# Antibody Fv mutants against an Ascomycota CENP-V/GFA domain-containing protein

Target sequence: MAKGSCMCGQIGYEYTGEPATTALCHCTDCQKWTGAAYTSNVVVPRTSFKVTKGSPKDYDAVGASGKINKHWFCGTCGSSLYTELEIMPDVTCVKSGGLDGGAANHDIKVEVG

Starting Fv, numbered sequentially along each chain: VH: QVQLQESGPGLVKPSETLSLTCTVSGFSVSGNDLHWVRQAPGKGLEWLGVIRSDGRTTYNTPFTSRLTISVDTSKNQFSLKLSSVTAADTAVYYCARELDFYLDHWGQGTLVTVSS VL: EIVLTQSPDFQSVTPKEKVTITCRASQSVFNLVHWYQQKPDQSPKLLIKAAKELASGIPSRFSGSGSGTDFTLTINSLEAEDAATYYCQQSLWSLKTFGQGTKLEIK

Folding the sequences together gives this model.
């Protein structure tokens, strides 16, 4: 069981079990969205993830193929929380910086983007 | 229409550097992830490496000491240099564009023969 | 490194038959396996993306399935122009890999 929240605490979420993988994403959308050189991600099965408090907002990035990459964030404080890629419908990409204990607790196994 | 085209010498001597250019049209090398893949005669596809939209490169493990992929945004081209070639580097070389994790467009390929 | 192992390496098949090609990954790649068709003396062409989505212009006799480590490409009624070599490719890891290929010939 791992838990996370936005900076202001209005959004809470959790996942159960072990992550399917952990990854750095270097894509420019992640850079624009977070203001960082890359994002650190914990990739979990969609069924293992749930929002437990509050209601995050979504920004849909639409690629040339028409696929939607949903970017979920806190509408109050702007924290980037997780993404849902249409090409990977069975997983949620949790931004590890929002997890309790921070990103440093998650060894990176994959780099993408 | 998205197109990629490989160009370069078809014959390279052993120990020299193999140098190829991929000229693209219908999209910009800026903002795209661009791959090199090769295929020895009668063999399967072998991924060589990628240059990402931000200039980062990743090379397949056997090639990390010999391979350089670079981009020239002013010419809308990207290139491959493979140093210290041997006959084992004889192959058809393809450039390809990545879209949403898959290689959606490939060049026609160019055969490079390494021979004295 | 993620190794992709295809089966069979080669198959000679009669037109209109159903053909099944498998691809097994050495570790989970979720649904990020893509299939390419390469006809003789041609460059590869994208057939299936993300395990099961047909690429643009690909006939509906082609289909893909699987997730995790086991993936399948199916041709439901083989046509003569389907004689080619088929490759799976994983795109989860930064080090991309292809399967060794499956050559289909018409009997």
């Amino acid at each position: 069981m791992a838990k996370g929240s936005c900076m202001c605490g209005q959004i809470g979420y959790e996942y159960t079990g072990e992550p399917a993988t952990t990854a750095l994403c270097h894509c420019t959308d992640c850079q624009k969205w977070t203001g960082a050189a890359y994002t650190s991600n914990v990739v979990v099965p969609r069924t293992s993830f749930k929002v437990t408090k509050g209601s995050p907002k979504d920004y849909d990035a639409v690629g040339a193929s028409g696929k939607i990459n949903k970017h979920w964030f806190c509408g109050t404080c702007g924290s980037s929380l997780y993404t849902e890629l249409e090409i990977m419908p069975d997983v949620t990409c949790v931004k590890s910086g929002g997890l309790d204990g921070g990103a440093a607790n998650h060894d990176i196994k994959v780099e993408v983007g | 229409q998205v197109q990629l085209q490989e160009s370069g010498p078809g014959l390279v001597k052993p120990s020299e550097t193999l140098s190829l250019t991929c000229t693209v049209s219908g999209f910009s090398v800026s903002g795209n992830d661009l791959h090199w893949v090769r295929q020895a005669p009668g063999k399967g596809l072998e991924w060589l490496g990628v240059i990402r939209s931000d200039g980062r490169t990743t090379y397949n493990t056997p090639f990390t000491s010999r391979l350089t992929i670079s981009v020239d945004t002013s010419k809308n081209q990207f290139s491959l240099k493979l140093s210290s070639v041997t006959a084992a580097d004889t192959a058809v070389y393809y450039c390809a564009r990545e879209l949403d994790f898959y290689l959606d467009h490939w060049g026609q390929g160019t055969l490079v023969t390494v021979s004295s | 490194e993620i190794v992709l192992t295809q089966s069979p390496d080669f198959q000679s098949v009669t037109p209109k038959e159903k053909v099944t090609i498998t691809c097994r990954a050495s570790q989970s790649v979720f649904n990020l396996v893509h299939w390419y068709q390469q006809k003789p003396d041609q460059s590869p062409k994208l057939l299936i993306k993300a395990a099961k989505e047909l690429a643009s212009g690909i006939p509906s006799r082609f289909s893909g399935s699987g997730s995790g480590t086991d993936f399948t490409l199916t041709i439901n009624s083989l046509e003569a122009e389907d004689a080619a070599t088929y490759y799976c490719q994983q795109s989860l890891w930064s080090l991309k890999t292809f399967g060794q290929g499956t050559k289909l010939e018409i009997k």

Every structure and outcome here reflects how a prediction model saw the interface, and none was measured at the bench.

## 1. Light Asn31Trp

Light Asn31Trp was predicted to weaken binding severely, so the starting Fv remained the working design. In CDR-L1, the asparagine had hydrogen-bonded to the backbone of target Ile87. With tryptophan, the Fv could not be placed reliably on the target. A bulky indole probably could not stand in for a small amide so close to the target's main chain.

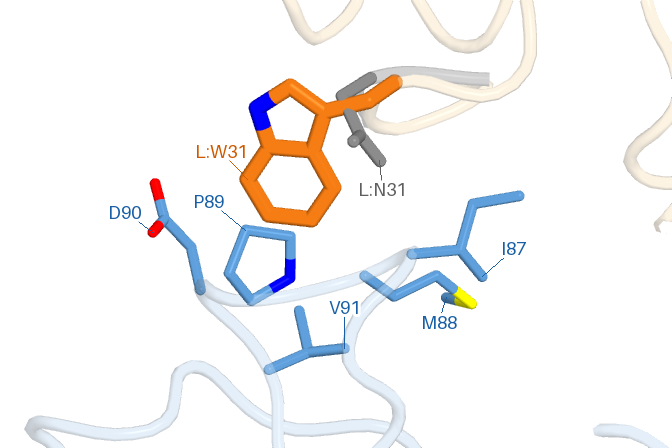
Light Asn31Trp near target Ile87 to Val91, with the old side chain in gray, the new one in orange and target residues in blue. In every panel, a dashed line is a polar contact in that particular model; some don't hold up in repeat predictions, and the text doesn't count them.

## 2. Heavy Asp54Ser

Predicted affinity rose with heavy Asp54Ser, which entered the working design. This CDR-H2 aspartate had only grazed target His26 and Gln31, and serine just brushed target Gly113. Elsewhere, light Trp93 traded target Lys109 for Thr21, and light Phe30 lost target Val43. These contacts did not clearly explain the gain, although shedding a poorly paired charge may have helped.

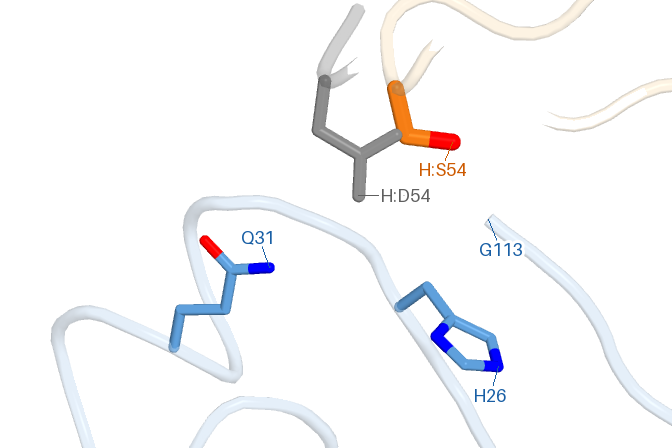
Heavy Asp54Ser with target His26, Gln31 and Gly113.

## 3. Heavy Tyr102Val/light Glu53Asp

Heavy Tyr102Val/light Glu53Asp was predicted to destabilize the complex greatly and was dropped. The CDR-H3 tyrosine had made glancing contact with target Ser65 and Ile87, while the CDR-L2 glutamate formed a salt bridge with target Lys67. The mutant had no dependable binding mode. Aspartate may have been too short to reach the lysine, but its effect could not be separated from the loss of the aromatic ring.

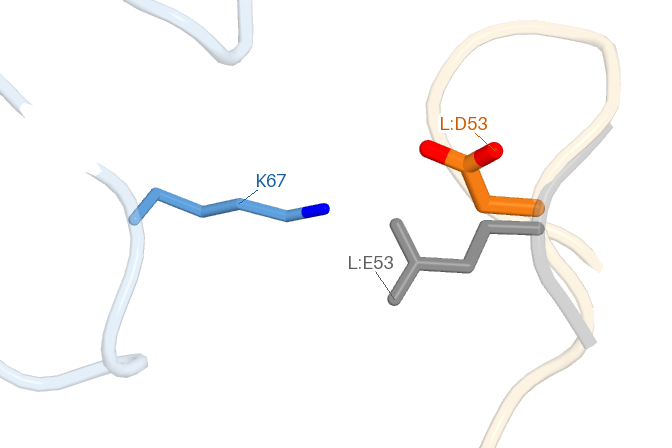
Light Glu53Asp beside target Lys67.

## 4. Heavy Asp100Asn

With heavy Asp100Asn, predicted affinity fell sharply, and aspartate stayed. This CDR-H3 residue had rested against target Ser65 and hydrogen-bonded to it, whereas the mutant yielded no trustworthy complex. Asparagine has nearly the same size and shape, which suggested that the charged carboxylate itself mattered.

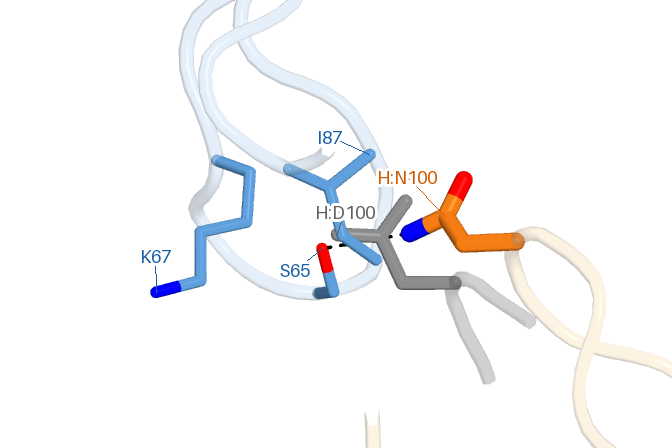
Heavy Asp100Asn among target Ser65, Lys67 and Ile87.

## 5. Heavy Asp100Ser

Heavy Asp100Ser was expected to reduce affinity drastically and was set aside. The Fv's position again became uncertain, with no clear replacement for the bond to target Ser65. Serine can form hydrogen bonds, but it is shorter than aspartate and neutral, so polarity alone seemed insufficient.

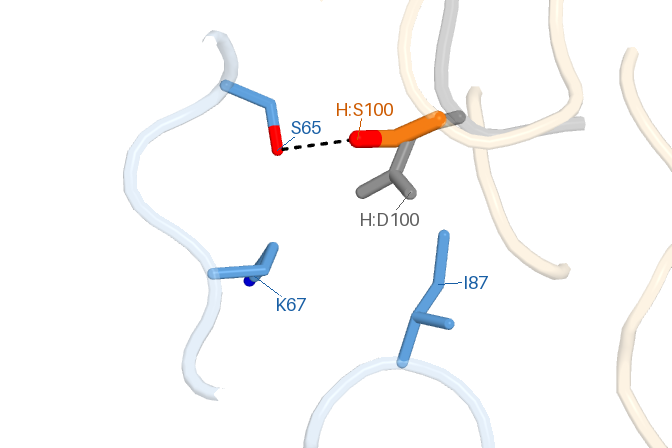
Heavy Asp100Ser with target Ser65, Lys67 and Ile87.

## 6. Heavy Arg52Tyr/light Trp93Tyr

Heavy Arg52Tyr/light Trp93Tyr was predicted to strengthen binding, and both mutations were carried forward. In CDR-H2, tyrosine lay against target Gly113, as arginine had. In CDR-L3, the smaller ring kept target Val110 but gave up Thr21 and Val43. Meanwhile, heavy Arg56 gained a hydrogen bond to the target Gly113 backbone, and light Phe30 recovered target Val43. Removing a nearby positive charge may have helped heavy Arg56 settle, though neither mutation was tested alone here.

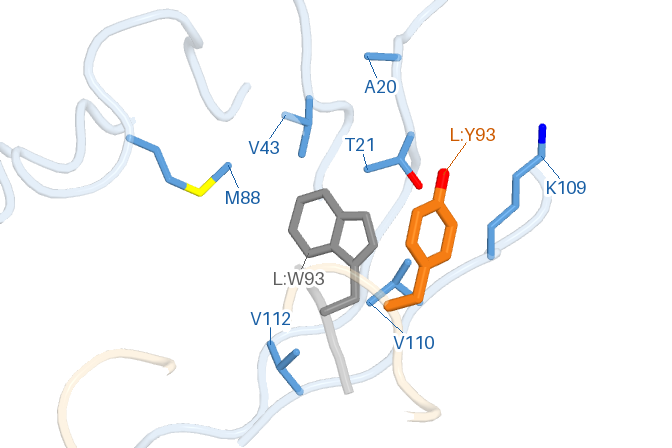
Light Trp93Tyr near target Thr21, Val43, Lys109 and Val110.

## 7. Light Asn31His

Light Asn31His was expected to reduce affinity and was not kept. Histidine leaned on target Pro89 and hydrogen-bonded to target Asp90, but the bond to the target Ile87 backbone disappeared. The new contacts along this loop apparently did not make up for it, perhaps because a main-chain partner fixes the geometry better than a mobile side chain does.

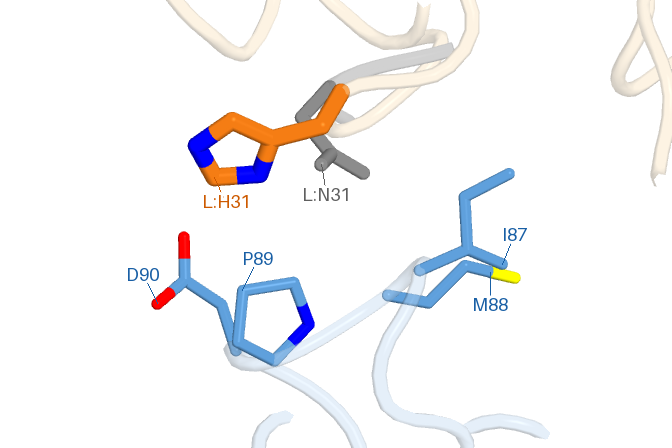
Light Asn31His alongside target Ile87, Met88, Pro89 and Asp90.

## 8. Heavy Ser54Thr/light Phe30Leu

Heavy Ser54Thr/light Phe30Leu was predicted to stabilize the complex and became the working design. Where serine had only skimmed target His26 and Gly113, threonine nestled against Gly113 and hydrogen-bonded to its backbone. The CDR-L1 phenylalanine had covered target Ala20, Thr21, Val43, Met88 and Val91, but leucine made only faint contact with Ala20, Val43 and Met88. Threonine's branching may have oriented its hydroxyl usefully, although the gain could be assigned only to the pair.

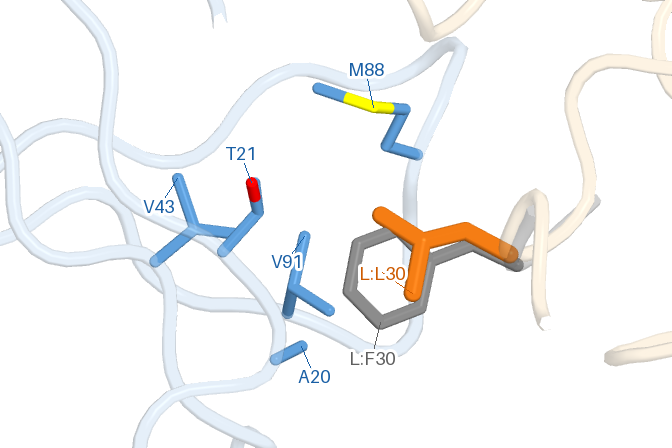
Light Phe30Leu with target Ala20, Thr21, Val43, Met88 and Val91.

## 9. Light Leu30Val

Predicted affinity fell with light Leu30Val, so leucine was retained. Its marginal contacts with target Ala20, Val43 and Met88 gave way to equally marginal ones with Ala20 and Val91, while light Leu92 picked up target Thr21. The contacts left the decline largely unexplained, though shorter, beta-branched valine may have fitted this nonpolar patch less well.

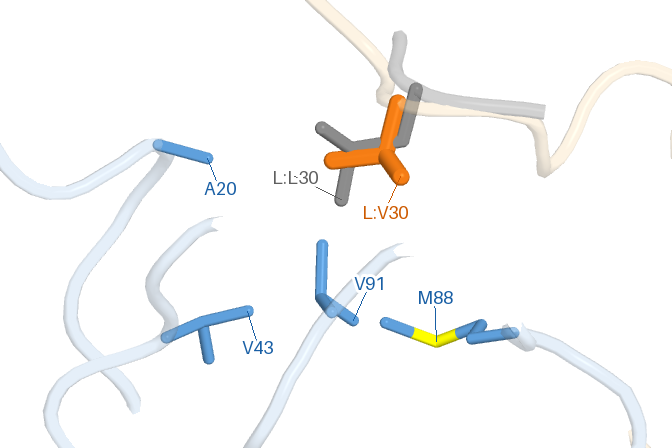
Light Leu30Val facing target Ala20, Val43, Met88 and Val91.

## 10. Light Leu32Tyr

Light Leu32Tyr was predicted to weaken binding a great deal and was discarded. The CDR-L1 leucine had sat against target Met88, a natural pairing of two hydrophobic side chains. No convincing arrangement emerged with tyrosine, whose long, rigid ring and polar tip probably could not be accommodated there.

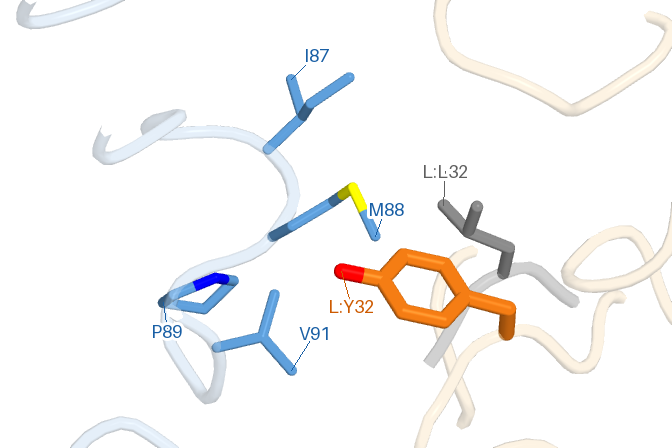
Light Leu32Tyr near target Ile87, Met88, Pro89 and Val91.

## 11. Light Ser94Arg

Light Ser94Arg was predicted to destabilize the complex, leaving the working design unchanged. The CDR-L3 serine had hydrogen-bonded to the backbone of target Glu111. Arginine lay against that glutamate without forming a salt bridge, and heavy Thr54 lost its bond to target Gly113. New packing of light Asn31 on target Met88 and light Leu92 on target Val110 seemingly did not compensate.

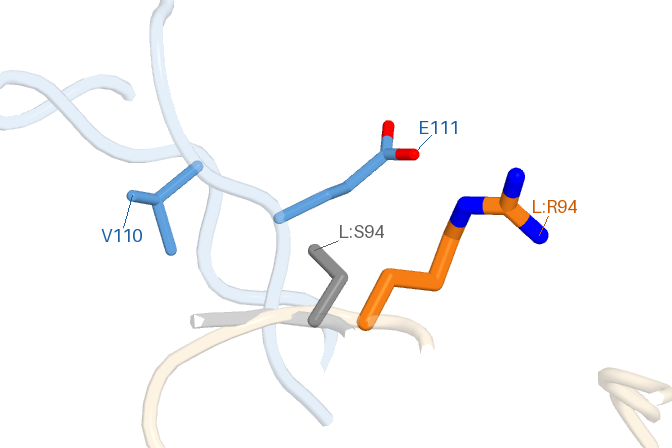
Light Ser94Arg beside target Val110 and Glu111.

## 12. Light Asn31Trp

Repeated in the updated working design, light Asn31Trp was again expected to reduce affinity steeply and was rejected. Asparagine had still been bonded to the target Ile87 backbone, and tryptophan again left the binding mode unresolved. The intervening mutations, including the smaller neighbor at light position 30, had apparently made this site no more tolerant.

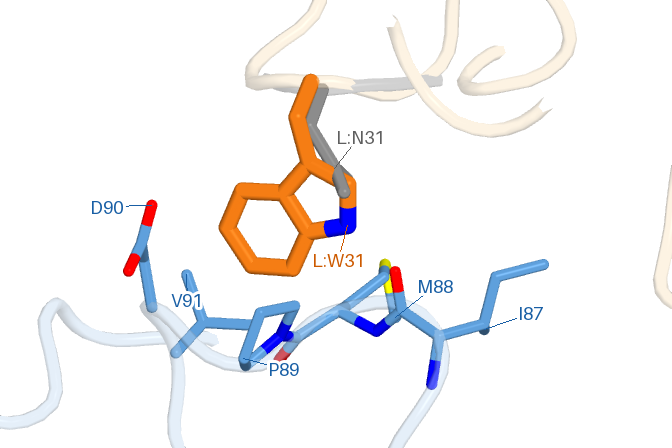
Light Asn31Trp, overlaid on the earlier design's pose, with target Ile87 to Val91.

## 13. Heavy Thr54Asp/Tyr102Ala

Heavy Thr54Asp/Tyr102Ala lowered predicted affinity, and neither mutation was kept. Aspartate hydrogen-bonded to target Gln31 in place of threonine's contacts with Gly113. Alanine found no consistent partner where tyrosine had met target Ile87. Heavy Arg56 also lost its bond to target Gly113, and heavy Asp100 shifted its packing from target Ser65 to Lys67. Either mutation could have contributed, though the result agreed with the earlier preference for serine over aspartate at heavy position 54.

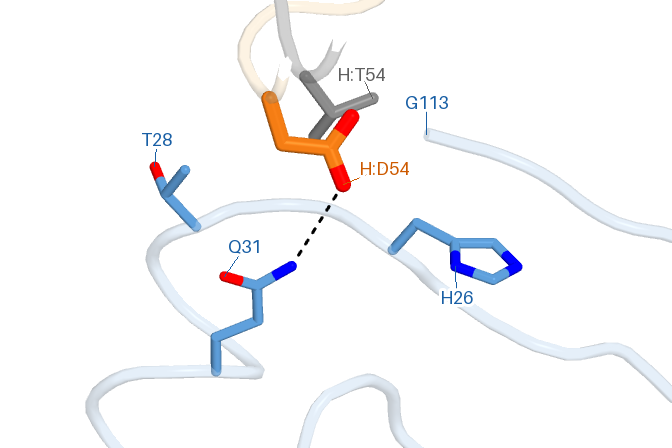
Heavy Thr54Asp among target His26, Thr28, Gln31 and Gly113.

## 14. Heavy Thr54Leu/Arg56Gln

Heavy Thr54Leu/Arg56Gln was predicted to destabilize the complex severely and went no further. Leucine contacted target Thr28 and Gln31 in a helix, while glutamine stayed against target His26 and hydrogen-bonded to it. However, neither kept its predecessor's bond to the target Gly113 backbone. Target Glu111 also lost its salt bridge with the arginine and its backbone bond with light Ser94. Dismantling this polar network was the likely cause, with each mutation's share unknown.

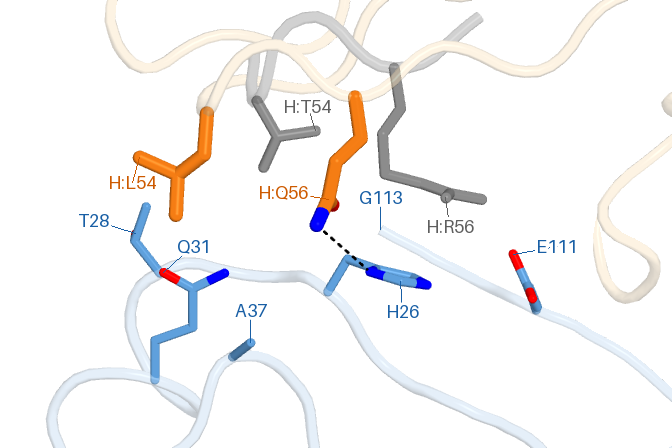
Heavy Thr54Leu/Arg56Gln with target His26, Thr28, Gln31, Glu111 and Gly113.

## 15. Light Asn31Met

Light Asn31Met was predicted to weaken binding, so asparagine remained. Methionine scarcely reached target Asp90 and could not supply the hydrogen bond to the target Ile87 backbone. Heavy Thr54 lost its bond to target Gly113 as well. Together with the tryptophan and histidine mutants, this pointed to a need for the compact amide.

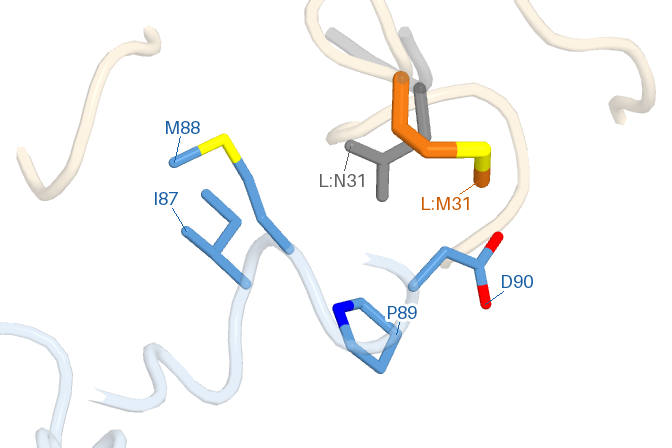
Light Asn31Met next to target Ile87, Met88, Pro89 and Asp90.

## 16. Light Leu32Ile

For light Leu32Ile, predicted affinity dropped, and leucine stayed. Both isomers contacted target Met88, and heavy Phe101 even gained contact with that methionine, so the contacts did not account for the loss. Considering tyrosine too, the position appeared sensitive to side-chain shape.

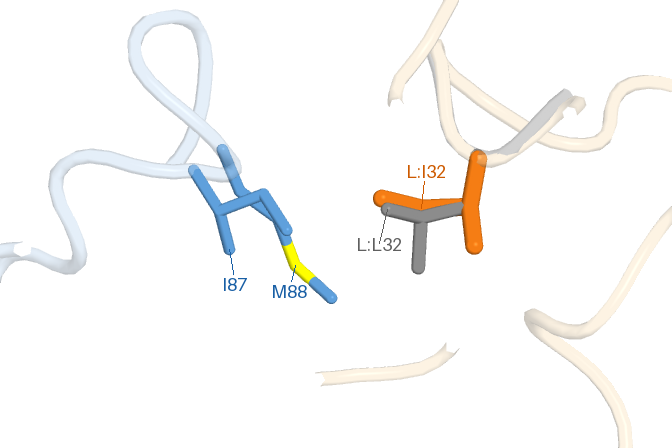
Light Leu32Ile beside target Ile87 and Met88.

## 17. Heavy Asp100Trp

Heavy Asp100Trp was expected to reduce affinity greatly and was not adopted. Aspartate had hydrogen-bonded to target Ser65 and fitted against both Ser65 and Ile87. Tryptophan instead lay against target Gly63, Asn69 and Leu85. Like asparagine and serine, it lacked the carboxylate, and packing on other residues seemed a poor substitute.

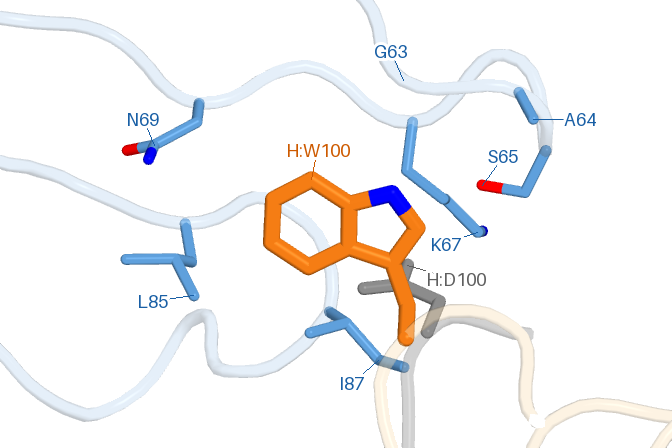
Heavy Asp100Trp among target Gly63, Ser65, Asn69, Leu85 and Ile87.

## 18. Light Tyr93Trp

Light Tyr93Trp, a return to the starting residue, was expected to enhance affinity and was kept. Tyrosine had engaged only target Val110, whereas the broader indole also reached target Thr21 and Lys109, plausibly explaining the gain. This hinted that heavy Arg52Tyr had driven the improvement in mutant 6, although the background had since changed.

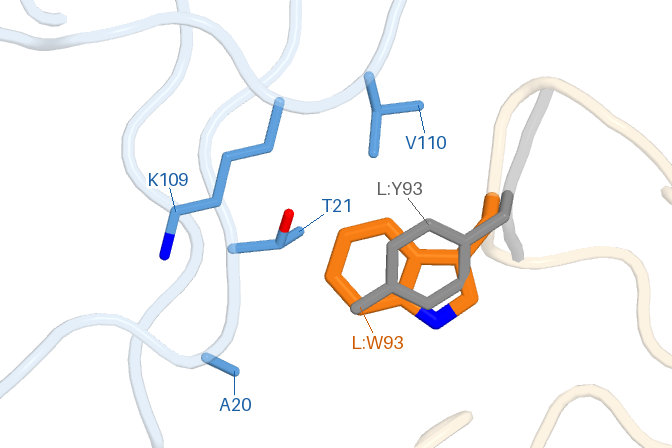
Light Tyr93Trp with target Ala20, Thr21, Lys109 and Val110.

## The best design and what the predictions favored

Mutant 18 was the best overall: VH: QVQLQESGPGLVKPSETLSLTCTVSGFSVSGNDLHWVRQAPGKGLEWLGVIYSTGRTTYNTPFTSRLTISVDTSKNQFSLKLSSVTAADTAVYYCARELDFYLDHWGQGTLVTVSS VL: EIVLTQSPDFQSVTPKEKVTITCRASQSVLNLVHWYQQKPDQSPKLLIKAAKELASGIPSRFSGSGSGTDFTLTINSLEAEDAATYYCQQSLWSLKTFGQGTKLEIK

It differed from the start by heavy Arg52Tyr/Asp54Thr and light Phe30Leu. Its interface was modelled with confidence, and its predicted affinity was far higher than that of the starting Fv.

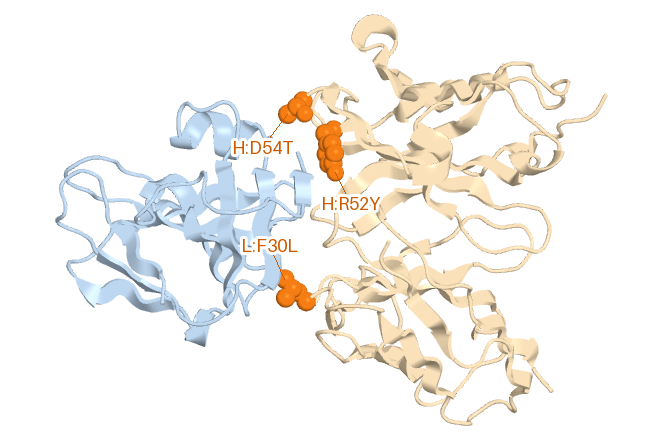
The whole final complex, with the target in pale blue, the Fv in pale orange and side chains that differ from the start as orange spheres.

Around target Ile87 and Met88, the predictions favored a precise fit, with light Asn31 bonding to the backbone and light Leu32 against the methionine. Heavy Phe101, heavy Tyr102 and light Ala50 surrounded the isoleucine. Nearby, heavy Asp100 bonded to target Ser65 and was strongly preferred over every replacement tried. Light Glu53 paired with target Lys67, though its contribution was never isolated.

At the end of the target chain, the favored arrangement combined heavy Tyr52 against target Val112 and Gly113, a small hydroxyl residue at heavy position 54, and heavy Arg56 bridging target Glu111 and Gly113. Light Ser94 added a bond to the target Glu111 backbone. For packing on the target's strands, the predictions preferred tryptophan over tyrosine at light position 93, and leucine over valine at light position 30.

The predictions argued against neutralizing heavy Asp100, placing aspartate at heavy position 54, enlarging light Asn31 or Ser94, and reshaping light Leu32. New contacts generally did not pay when they came at the cost of a hydrogen bond to the target's backbone.